# A nanobody at a mixed nonpolar and acidic surface

A site with nonpolar side chains beside carboxylates makes conflicting demands: the former favor burial, while the latter give up water reluctantly unless offered polar partners. Such a site, mostly helical, was the target here, on a DUF493 domain-containing protein from Bradymonadales. All structures and effects below were predicted by a model, and none was checked by experiment.

Target sequence: MTERSSLLDKLKAVHEFPGSYVFKVIGTNSPEFISRVVQAAVIVLGEPSEISISTRESSGGKHLSVTLTVEVHEAEAVLDIYELLRVVEGVRFLL

Starting nanobody: QVQLQESGGGTVQPGGSLKLSCSAAPEIIDSIRAMGWFRQAPGQEREFVAGIYLNSGYPYYADSVKGRFTISRDNAMNAVYLQMNSVKAEDTAVYYCAARVTLTTTITDDEYDYWGQGTQVTVSS

Structure prediction before any mutation:
Amino acid sequence: MTERSSLLDKLKAVHEFPGSYVFKVIGTNSPEFISRVVQAAVIVLGEPSEISISTRESSGGKHLSVTLTVEVHEAEAVLDIYELLRVVEGVRFLL
Amino acid sequence: QVQLQESGGGTVQPGGSLKLSCSAAPEIIDSIRAMGWFRQAPGQEREFVAGIYLNSGYPYYADSVKGRFTISRDNAMNAVYLQMNSVKAEDTAVYYCAARVTLTTTITDDEYDYWGQGTQVTVSS
Repeated sequence: MTERSSLLDKLKAVHEFPGSYVFKVIGTNSPEFISRVVQAAVIVLGEPSEISISTRESSGGKHLSVTLTVEVHEAEAVLDIYELLRVVEGVRFLL
Repeated sequence: QVQLQESGGGTVQPGGSLKLSCSAAPEIIDSIRAMGWFRQAPGQEREFVAGIYLNSGYPYYADSVKGRFTISRDNAMNAVYLQMNSVKAEDTAVYYCAARVTLTTTITDDEYDYWGQGTQVTVSS
């Protein structure tokens, strides 16, 4: 709780809420992976209309870089999305 | 001490409706991130019915209940409800409320931290 509260304060110090936040996720090159990444954000935000996504194949097409741009209203949502993304099947790196 | 308390079970005719409630004890309210309903009929494994993420209200349903059951939460996020409509004989079971402290995309698995004692639903013609 104290660690989360400290992280929230740091987020609020450098980001505006509500505002746009960008997540970059590298993982399995598959449509199912893209869907799982989007779903992590939907689970936290409740509305898919505040999510935009772009993808790019990484080195040799083995992996996919997913850029997830979301409108977040509170810093808590950013931490919750990271928490879900860490457990999404196929995630290799969170940037 | 009871952390989750189900209520609203009973007997209902096929095609009828029933509303189940589950309230979470005050001492766990700040730690739980999702709640769900599971059910177990005699001789069967316990199966997921519906779940809800408490902060966003985002719901999930087992295929067997989609369009018939609705999960919802109260505004204080102390309780969840399962509205059961168009009930069928196969809905007869003990219904368990469950709550979890971890946020996950797999709300359908039974990795829940708190479980209620269960409430009987009987669909009888």

Numbering runs sequentially along each chain and follows no antibody scheme. At the outset, the nanobody's CDR2 loop laid Tyr53 and Tyr58 against target Ile43, whose backbone hydrogen-bonded to binder Ser56. From CDR3, Thr105 also met that isoleucine, and Leu103 rested on target Asp80, Glu83 and Leu84. Arg33 of CDR1 formed salt bridges with those acids.

Each round made replacements in the best nanobody so far, called the parent.

## 1. Tyr58Gln and Thr104Tyr

With Tyr58Gln and Thr104Tyr, the modelled interaction became much weaker, and no reliable complex emerged. The Tyr58 ring had covered target Val42 and Ile43, whereas Thr104 only grazed target Ile43 and Leu84. Lost packing or added bulk may have been responsible.

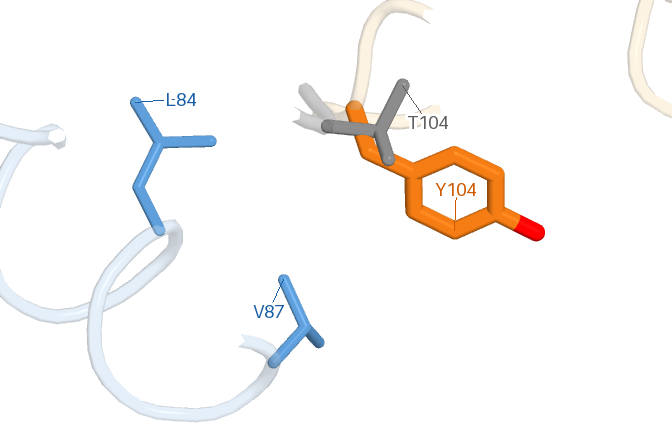
Thr104Tyr overlaid on the parent's pose, with the old side chain gray, the new one orange, and target Leu84 and Val87 blue. Dashes in these pictures mark polar contacts in a single prediction; some don't hold up in repeat predictions, and the text doesn't count them.

## 2. Asp30Ser, Asn55Arg and Thr104Ser

Asp30Ser, Asn55Arg and Thr104Ser were predicted to improve binding, and this variant became the parent. Asn55 had scarcely reached target Asp80, but the longer, cationic arginine formed salt bridges with target Glu74 and Asp80 and leaned on Glu76. Binder Tyr58 also gained contact with target Glu47. Position 30 had no lasting contact before or after, and 104 stayed marginal. Charge pairing was thus the likeliest explanation, though it was not isolated.

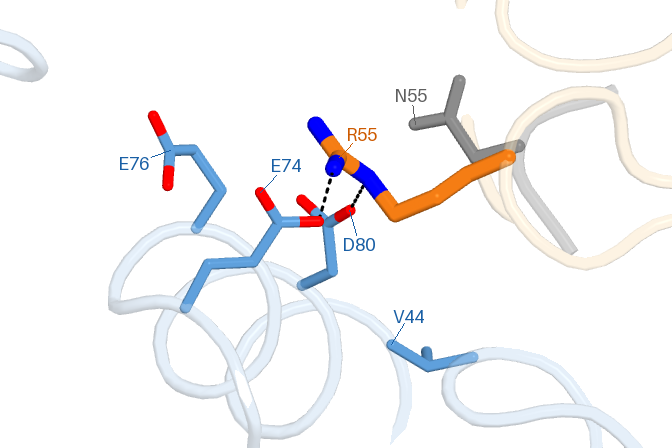
Asn55Arg with target Val44, Glu74, Glu76 and Asp80.

## 3. Arg33Asn, Tyr58Leu and Ser104Tyr

Arg33Asn, Tyr58Leu and Ser104Tyr made the nanobody far less likely to bind, by the model, and its placement became uncertain. Neutral asparagine could not keep the salt bridges of Arg33, and leucine lacked the flat ring that had met target Val42, Ile43 and Glu47. Crowding at binder position 104 was also possible.

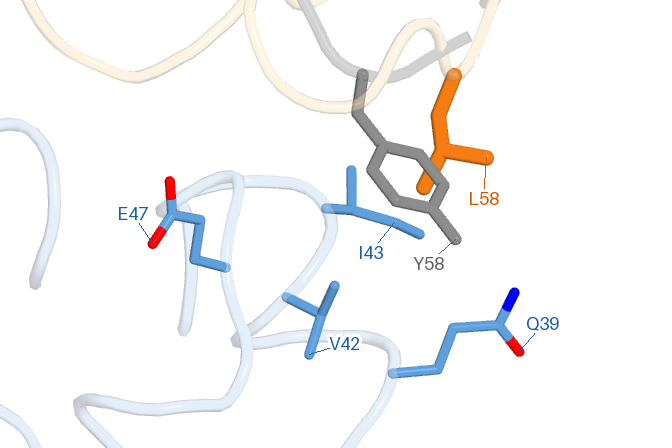
Tyr58Leu with target Gln39, Val42, Ile43 and Glu47.

## 4. Tyr53Ala and Ser104Ala

Tyr53Ala and Ser104Ala were predicted to impair binding severely, leaving no well-defined complex. Tyr53 had rested on target Ile43, while Ser104 merely brushed target Leu84, so trimming the ring to a methyl group seemed the likelier cause.

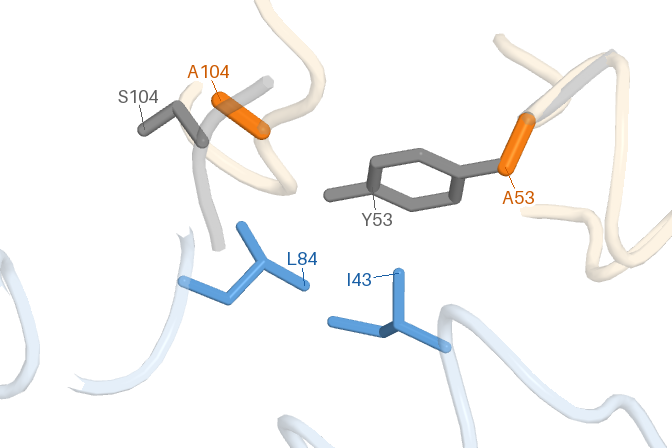
Ser104Ala and Tyr53Ala on the parent's pose, with target Ile43 and Leu84.

## 5. Tyr53Ile, Arg55Gly and Tyr60Lys

After Tyr53Ile, Arg55Gly and Tyr60Lys, the modelled interaction was far weaker and its geometry unsettled. The replacements removed a ring from target Ile43, the cation paired with target Glu74 and Asp80, and the tyrosine hydrogen-bonded to target Gln39. Any of these losses could have mattered.

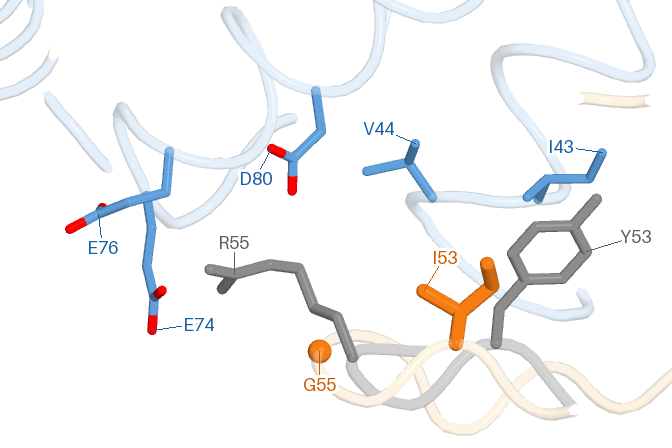
Arg55Gly and Tyr53Ile with target Ile43, Val44, Glu74, Glu76 and Asp80.

## 6. Arg33Lys, Tyr53Phe and Ser56Glu

Arg33Lys, Tyr53Phe and Ser56Glu greatly impaired predicted binding, and no credible arrangement remained. Lysine preserved a charge and phenylalanine a ring. Ser56, however, had bonded to the backbone of target Ile43 and touched Val44, and a carboxylate there may have been costly to bury.

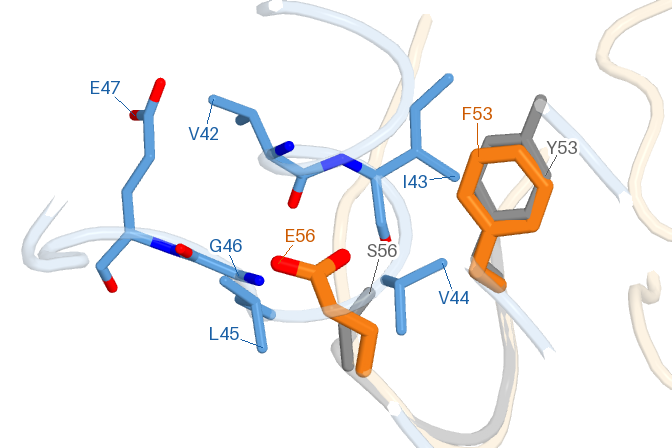
Ser56Glu and Tyr53Phe on the parent's pose, with target Val42 through Glu47.

## 7. Tyr53Glu, Leu103Ile and Ser104Asp

The variant carrying Tyr53Glu, Leu103Ile and Ser104Asp was much less likely to bind, by the model, which could not place it reliably. Acids replaced residues near target Ile43 and Leu84, plausibly a poor match for a nonpolar patch with an acidic border. Isoleucine's different branching may also have disturbed the fit at position 103.

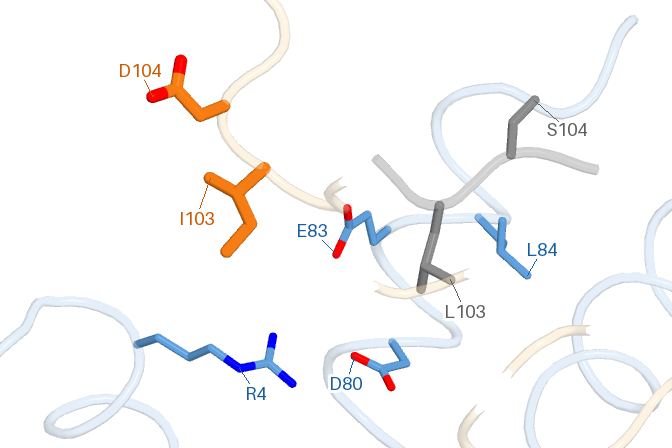
Leu103Ile and Ser104Asp on the parent's pose, with target Arg4, Asp80, Glu83 and Leu84.

## 8. Leu103Arg and Thr105Met

Leu103Arg and Thr105Met sharply weakened the modelled interaction, leaving the pose unresolved. Leu103 had lain against target Asp80, Glu83 and Leu84, and Thr105 against target Ile43 and Leu84. Although arginine complements acids, the longer side chains may not have fitted.

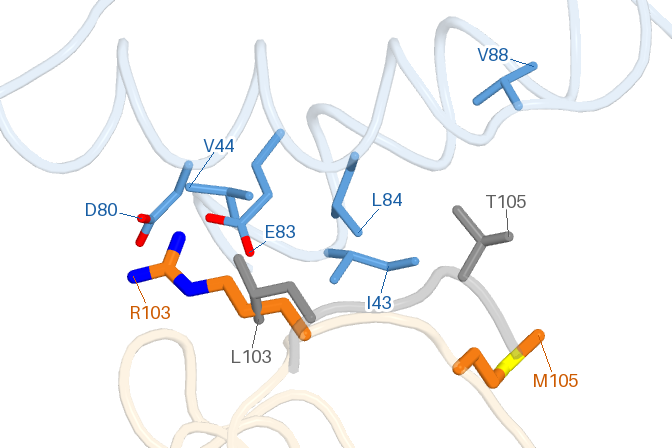
Thr105Met and Leu103Arg on the parent's pose, with target Ile43, Asp80, Glu83 and Leu84.

## 9. Arg33Lys and Ser56Trp

With Arg33Lys and Ser56Trp, the modelled interaction grew stronger, and both were carried forward. Position 56 gave up its hydrogen bond to the target backbone, but the indole spread across target Ile43, Val44, Asp80 and Leu84 and hydrogen-bonded to Asp80. A broad nonpolar ring bearing an NH donor could serve both halves of the site, which probably explained the gain, although it was not tested alone.

Lys33 kept none of the salt bridges of Arg33. Binder Arg55 left target Glu74 and Glu76 and now paired with Glu83 as well as Asp80. Binder Tyr60 settled against target Gln39, while Tyr58 lost touch with target Glu47.

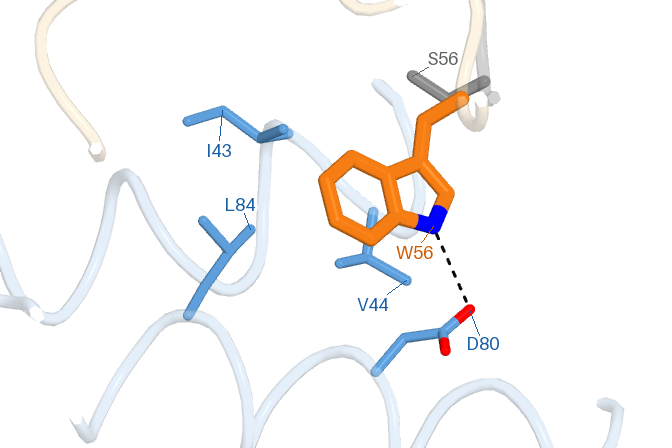
Ser56Trp with target Ile43, Val44, Asp80 and Leu84, the old binder overlaid on the new pose.

## 10. Leu103Val and Thr105Gly

Leu103Val and Thr105Gly were predicted to impair binding greatly, and gave no dependable structure. Leu103 had covered target Glu83 and Leu84, and Thr105 target Ala40 and Leu84. Shrinking both probably stripped away packing, and glycine may have loosened CDR3.

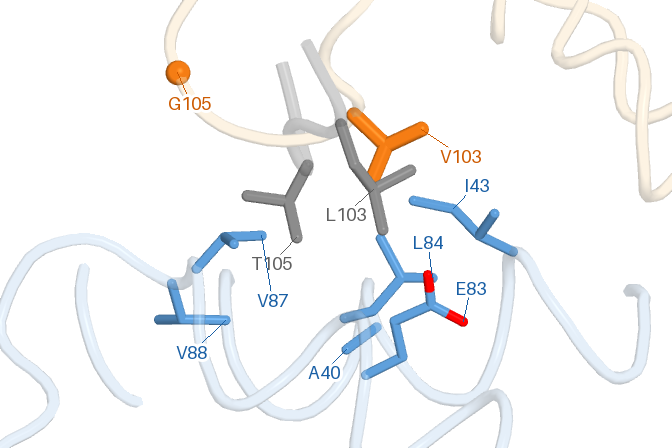
Thr105Gly and Leu103Val on the parent's pose, with target Ala40, Ile43, Glu83 and Leu84.

## 11. Tyr58Lys and Leu103Tyr

Tyr58Lys and Leu103Tyr left the nanobody far less likely to bind, by the model, with no clear orientation. Flexible, charged lysine was presumably a poor substitute for the ring on target Val42, Ile43 and Gly46, and tyrosine may have overfilled the leucine's place.

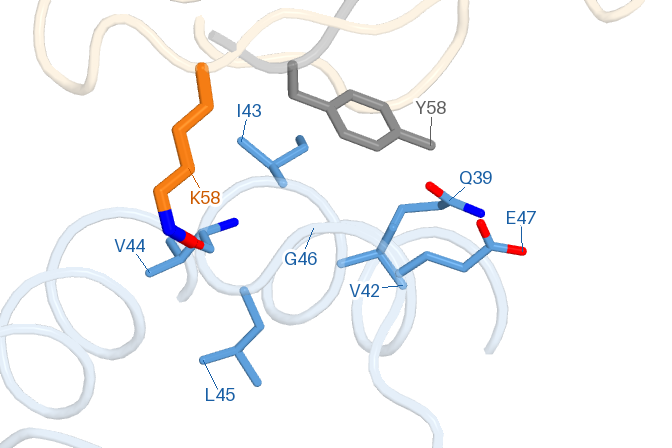
Tyr58Lys with target Gln39 and Val42 through Glu47.

## 12. Tyr53Gly and Tyr58Ser

Tyr53Gly and Tyr58Ser made the modelled interaction much weaker, and no trustworthy complex formed. Both rings had contacted target Ile43, and such small substitutes probably could not shield it from water.

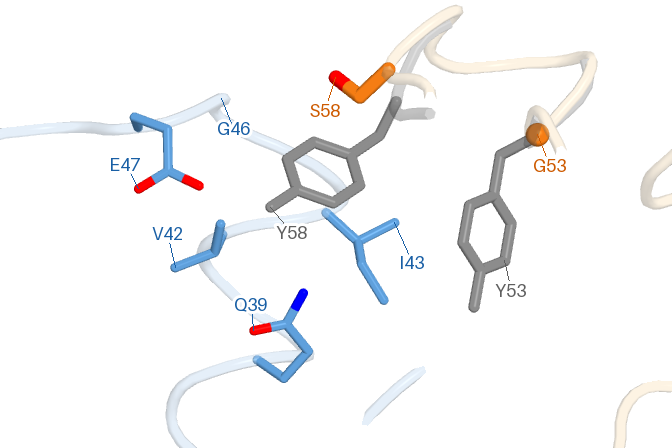
Tyr58Ser and Tyr53Gly on the parent's pose, with target Val42, Ile43 and Gly46.

## 13. Tyr53Ile, Trp56Phe and Ser104Phe

Under Tyr53Ile, Trp56Phe and Ser104Phe, predicted binding was badly impaired and the pose indeterminate. All the new residues were nonpolar, suggesting that hydrophobicity alone was insufficient. Phe56 could not reproduce the hydrogen bond to target Asp80, but the altered shapes at 53 and 104 could also have contributed.

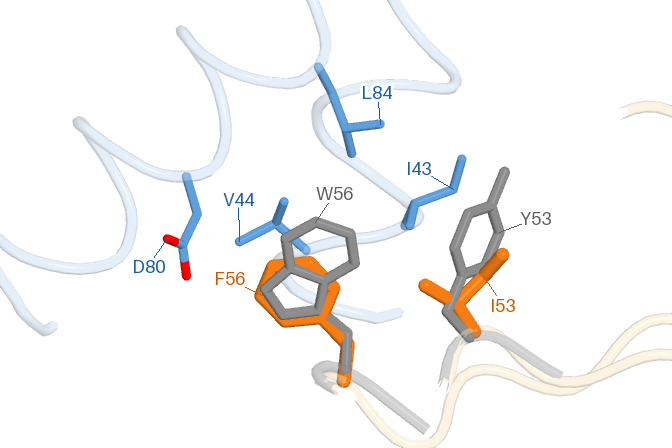
Trp56Phe and Tyr53Ile on the parent's pose, with target Ile43, Val44, Asp80 and Leu84.

## 14. Arg55Asp and Tyr58Pro

Arg55Asp and Tyr58Pro made binding much less likely, by the model, which found no convincing fit. Aspartate would be expected to repel target Asp80 and Glu83, the arginine's former partners. Proline removed aromatic packing on target Val42 and Ile43 and may have distorted CDR2.

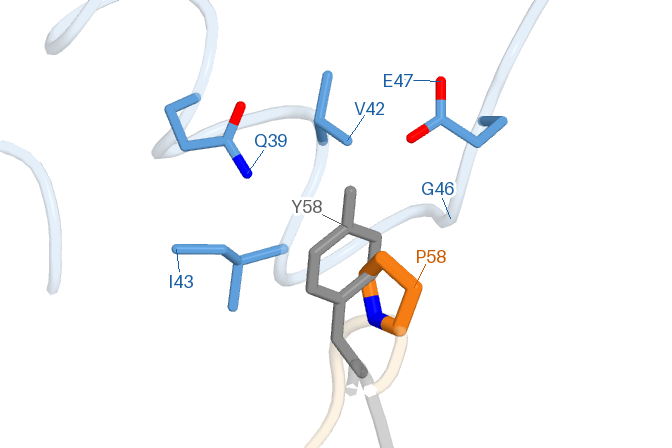
Tyr58Pro on the parent's pose, with target Val42, Ile43 and Gly46.

## 15. Arg55Ser, Trp56Ser and Ser104Thr

Arg55Ser, Trp56Ser and Ser104Thr weakened the modelled interaction greatly, and the nanobody shifted. Ser55 made no salt bridges and only skimmed target Ile43 and Val44. Ser56 bonded to the backbone of target Ile43 and touched Val44 and Leu45, but no longer spanned to Asp80 and Leu84. Binder Thr104 remained peripheral.

Binder Tyr58, Tyr60 and Leu103 lost their packing against target Ile43, Gln39 and Glu83, respectively. Target Asp80 gained contact with Leu103 and a salt bridge to Lys33, which also came near the target's like-charged Arg4. These new contacts evidently did not compensate.

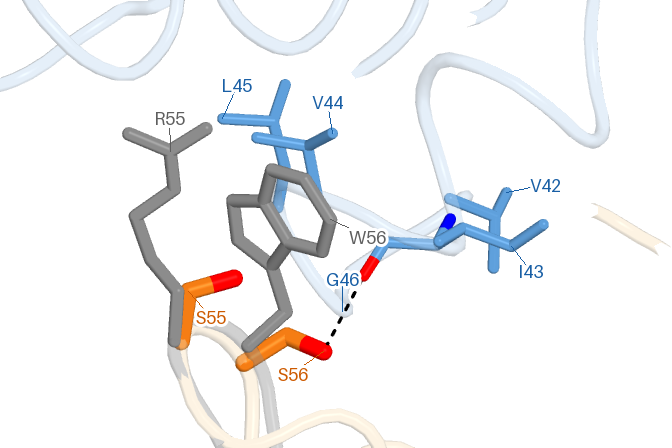
Trp56Ser and Arg55Ser with target Val42 through Gly46, the old binder overlaid on the new pose.

## 16. Arg55Tyr, Leu103Pro and Thr105Asn

Arg55Tyr, Leu103Pro and Thr105Asn were predicted to impair binding heavily, and no secure pose survived. Tyrosine removed the charge facing the target's acids, while rigid proline and polar asparagine probably disrupted CDR3 packing around target Leu84.

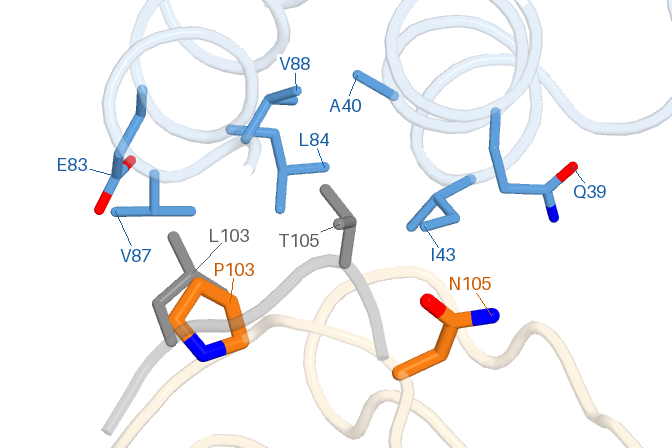
Thr105Asn and Leu103Pro on the parent's pose, with target Ala40, Ile43, Glu83 and Leu84.

## 17. Trp56Val and Tyr58Phe

With Trp56Val and Tyr58Phe, the modelled interaction was far weaker and the complex ill-defined. Valine had neither the indole's reach from target Ile43 to Leu84 nor its donor for Asp80. That seemed the larger loss, although a role for the Tyr58 hydroxyl could not be excluded.

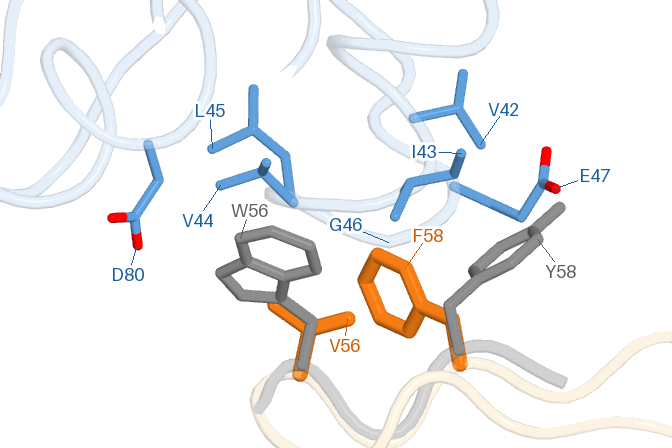
Trp56Val and Tyr58Phe on the parent's pose, with target Val42 through Glu47 and Asp80.

## The resulting design and the site's preferences

The best design came from round 9 and carried Asp30Ser, Arg33Lys, Asn55Arg, Ser56Trp and Thr104Ser. Its interface was confidently modelled, and it was predicted to be far more likely to bind than the starting nanobody.

Final sequence: QVQLQESGGGTVQPGGSLKLSCSAAPEIISSIKAMGWFRQAPGQEREFVAGIYLRWGYPYYADSVKGRFTISRDNAMNAVYLQMNSVKAEDTAVYYCAARVTLSTTITDDEYDYWGQGTQVTVSS

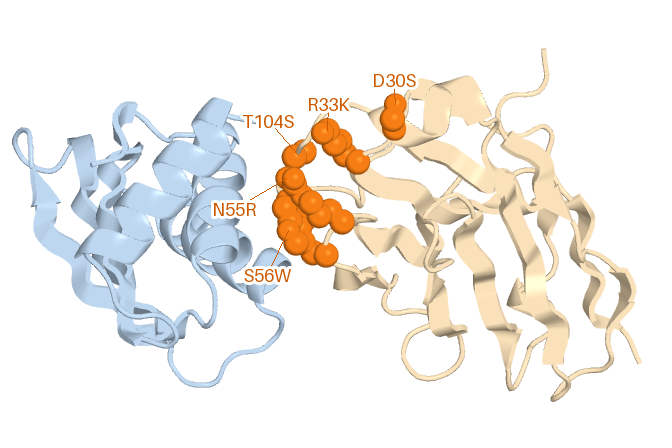
The final complex, with the target pale blue, the binder pale orange, and side chains that differ from the start as orange spheres.

The predictions favored a binder that covered the nonpolar patch while supplying partners for the adjoining acids. In CDR2, this meant tyrosines at 53 and 58 against target Ile43, a long cation at 55 for target Asp80 and Glu83, a broad ring with a hydrogen-bond donor at 56, and Tyr60 beside target Gln39. In CDR3, it meant the moderately sized Leu103 and Thr105 against target Leu84.

They disfavored variants that removed those rings, introduced acids at the interface, placed glycine or proline at contact positions, reshaped 103 or 105, or put an aromatic residue at 104. Because replacements always came in combination, each preference at a single position remained an inference.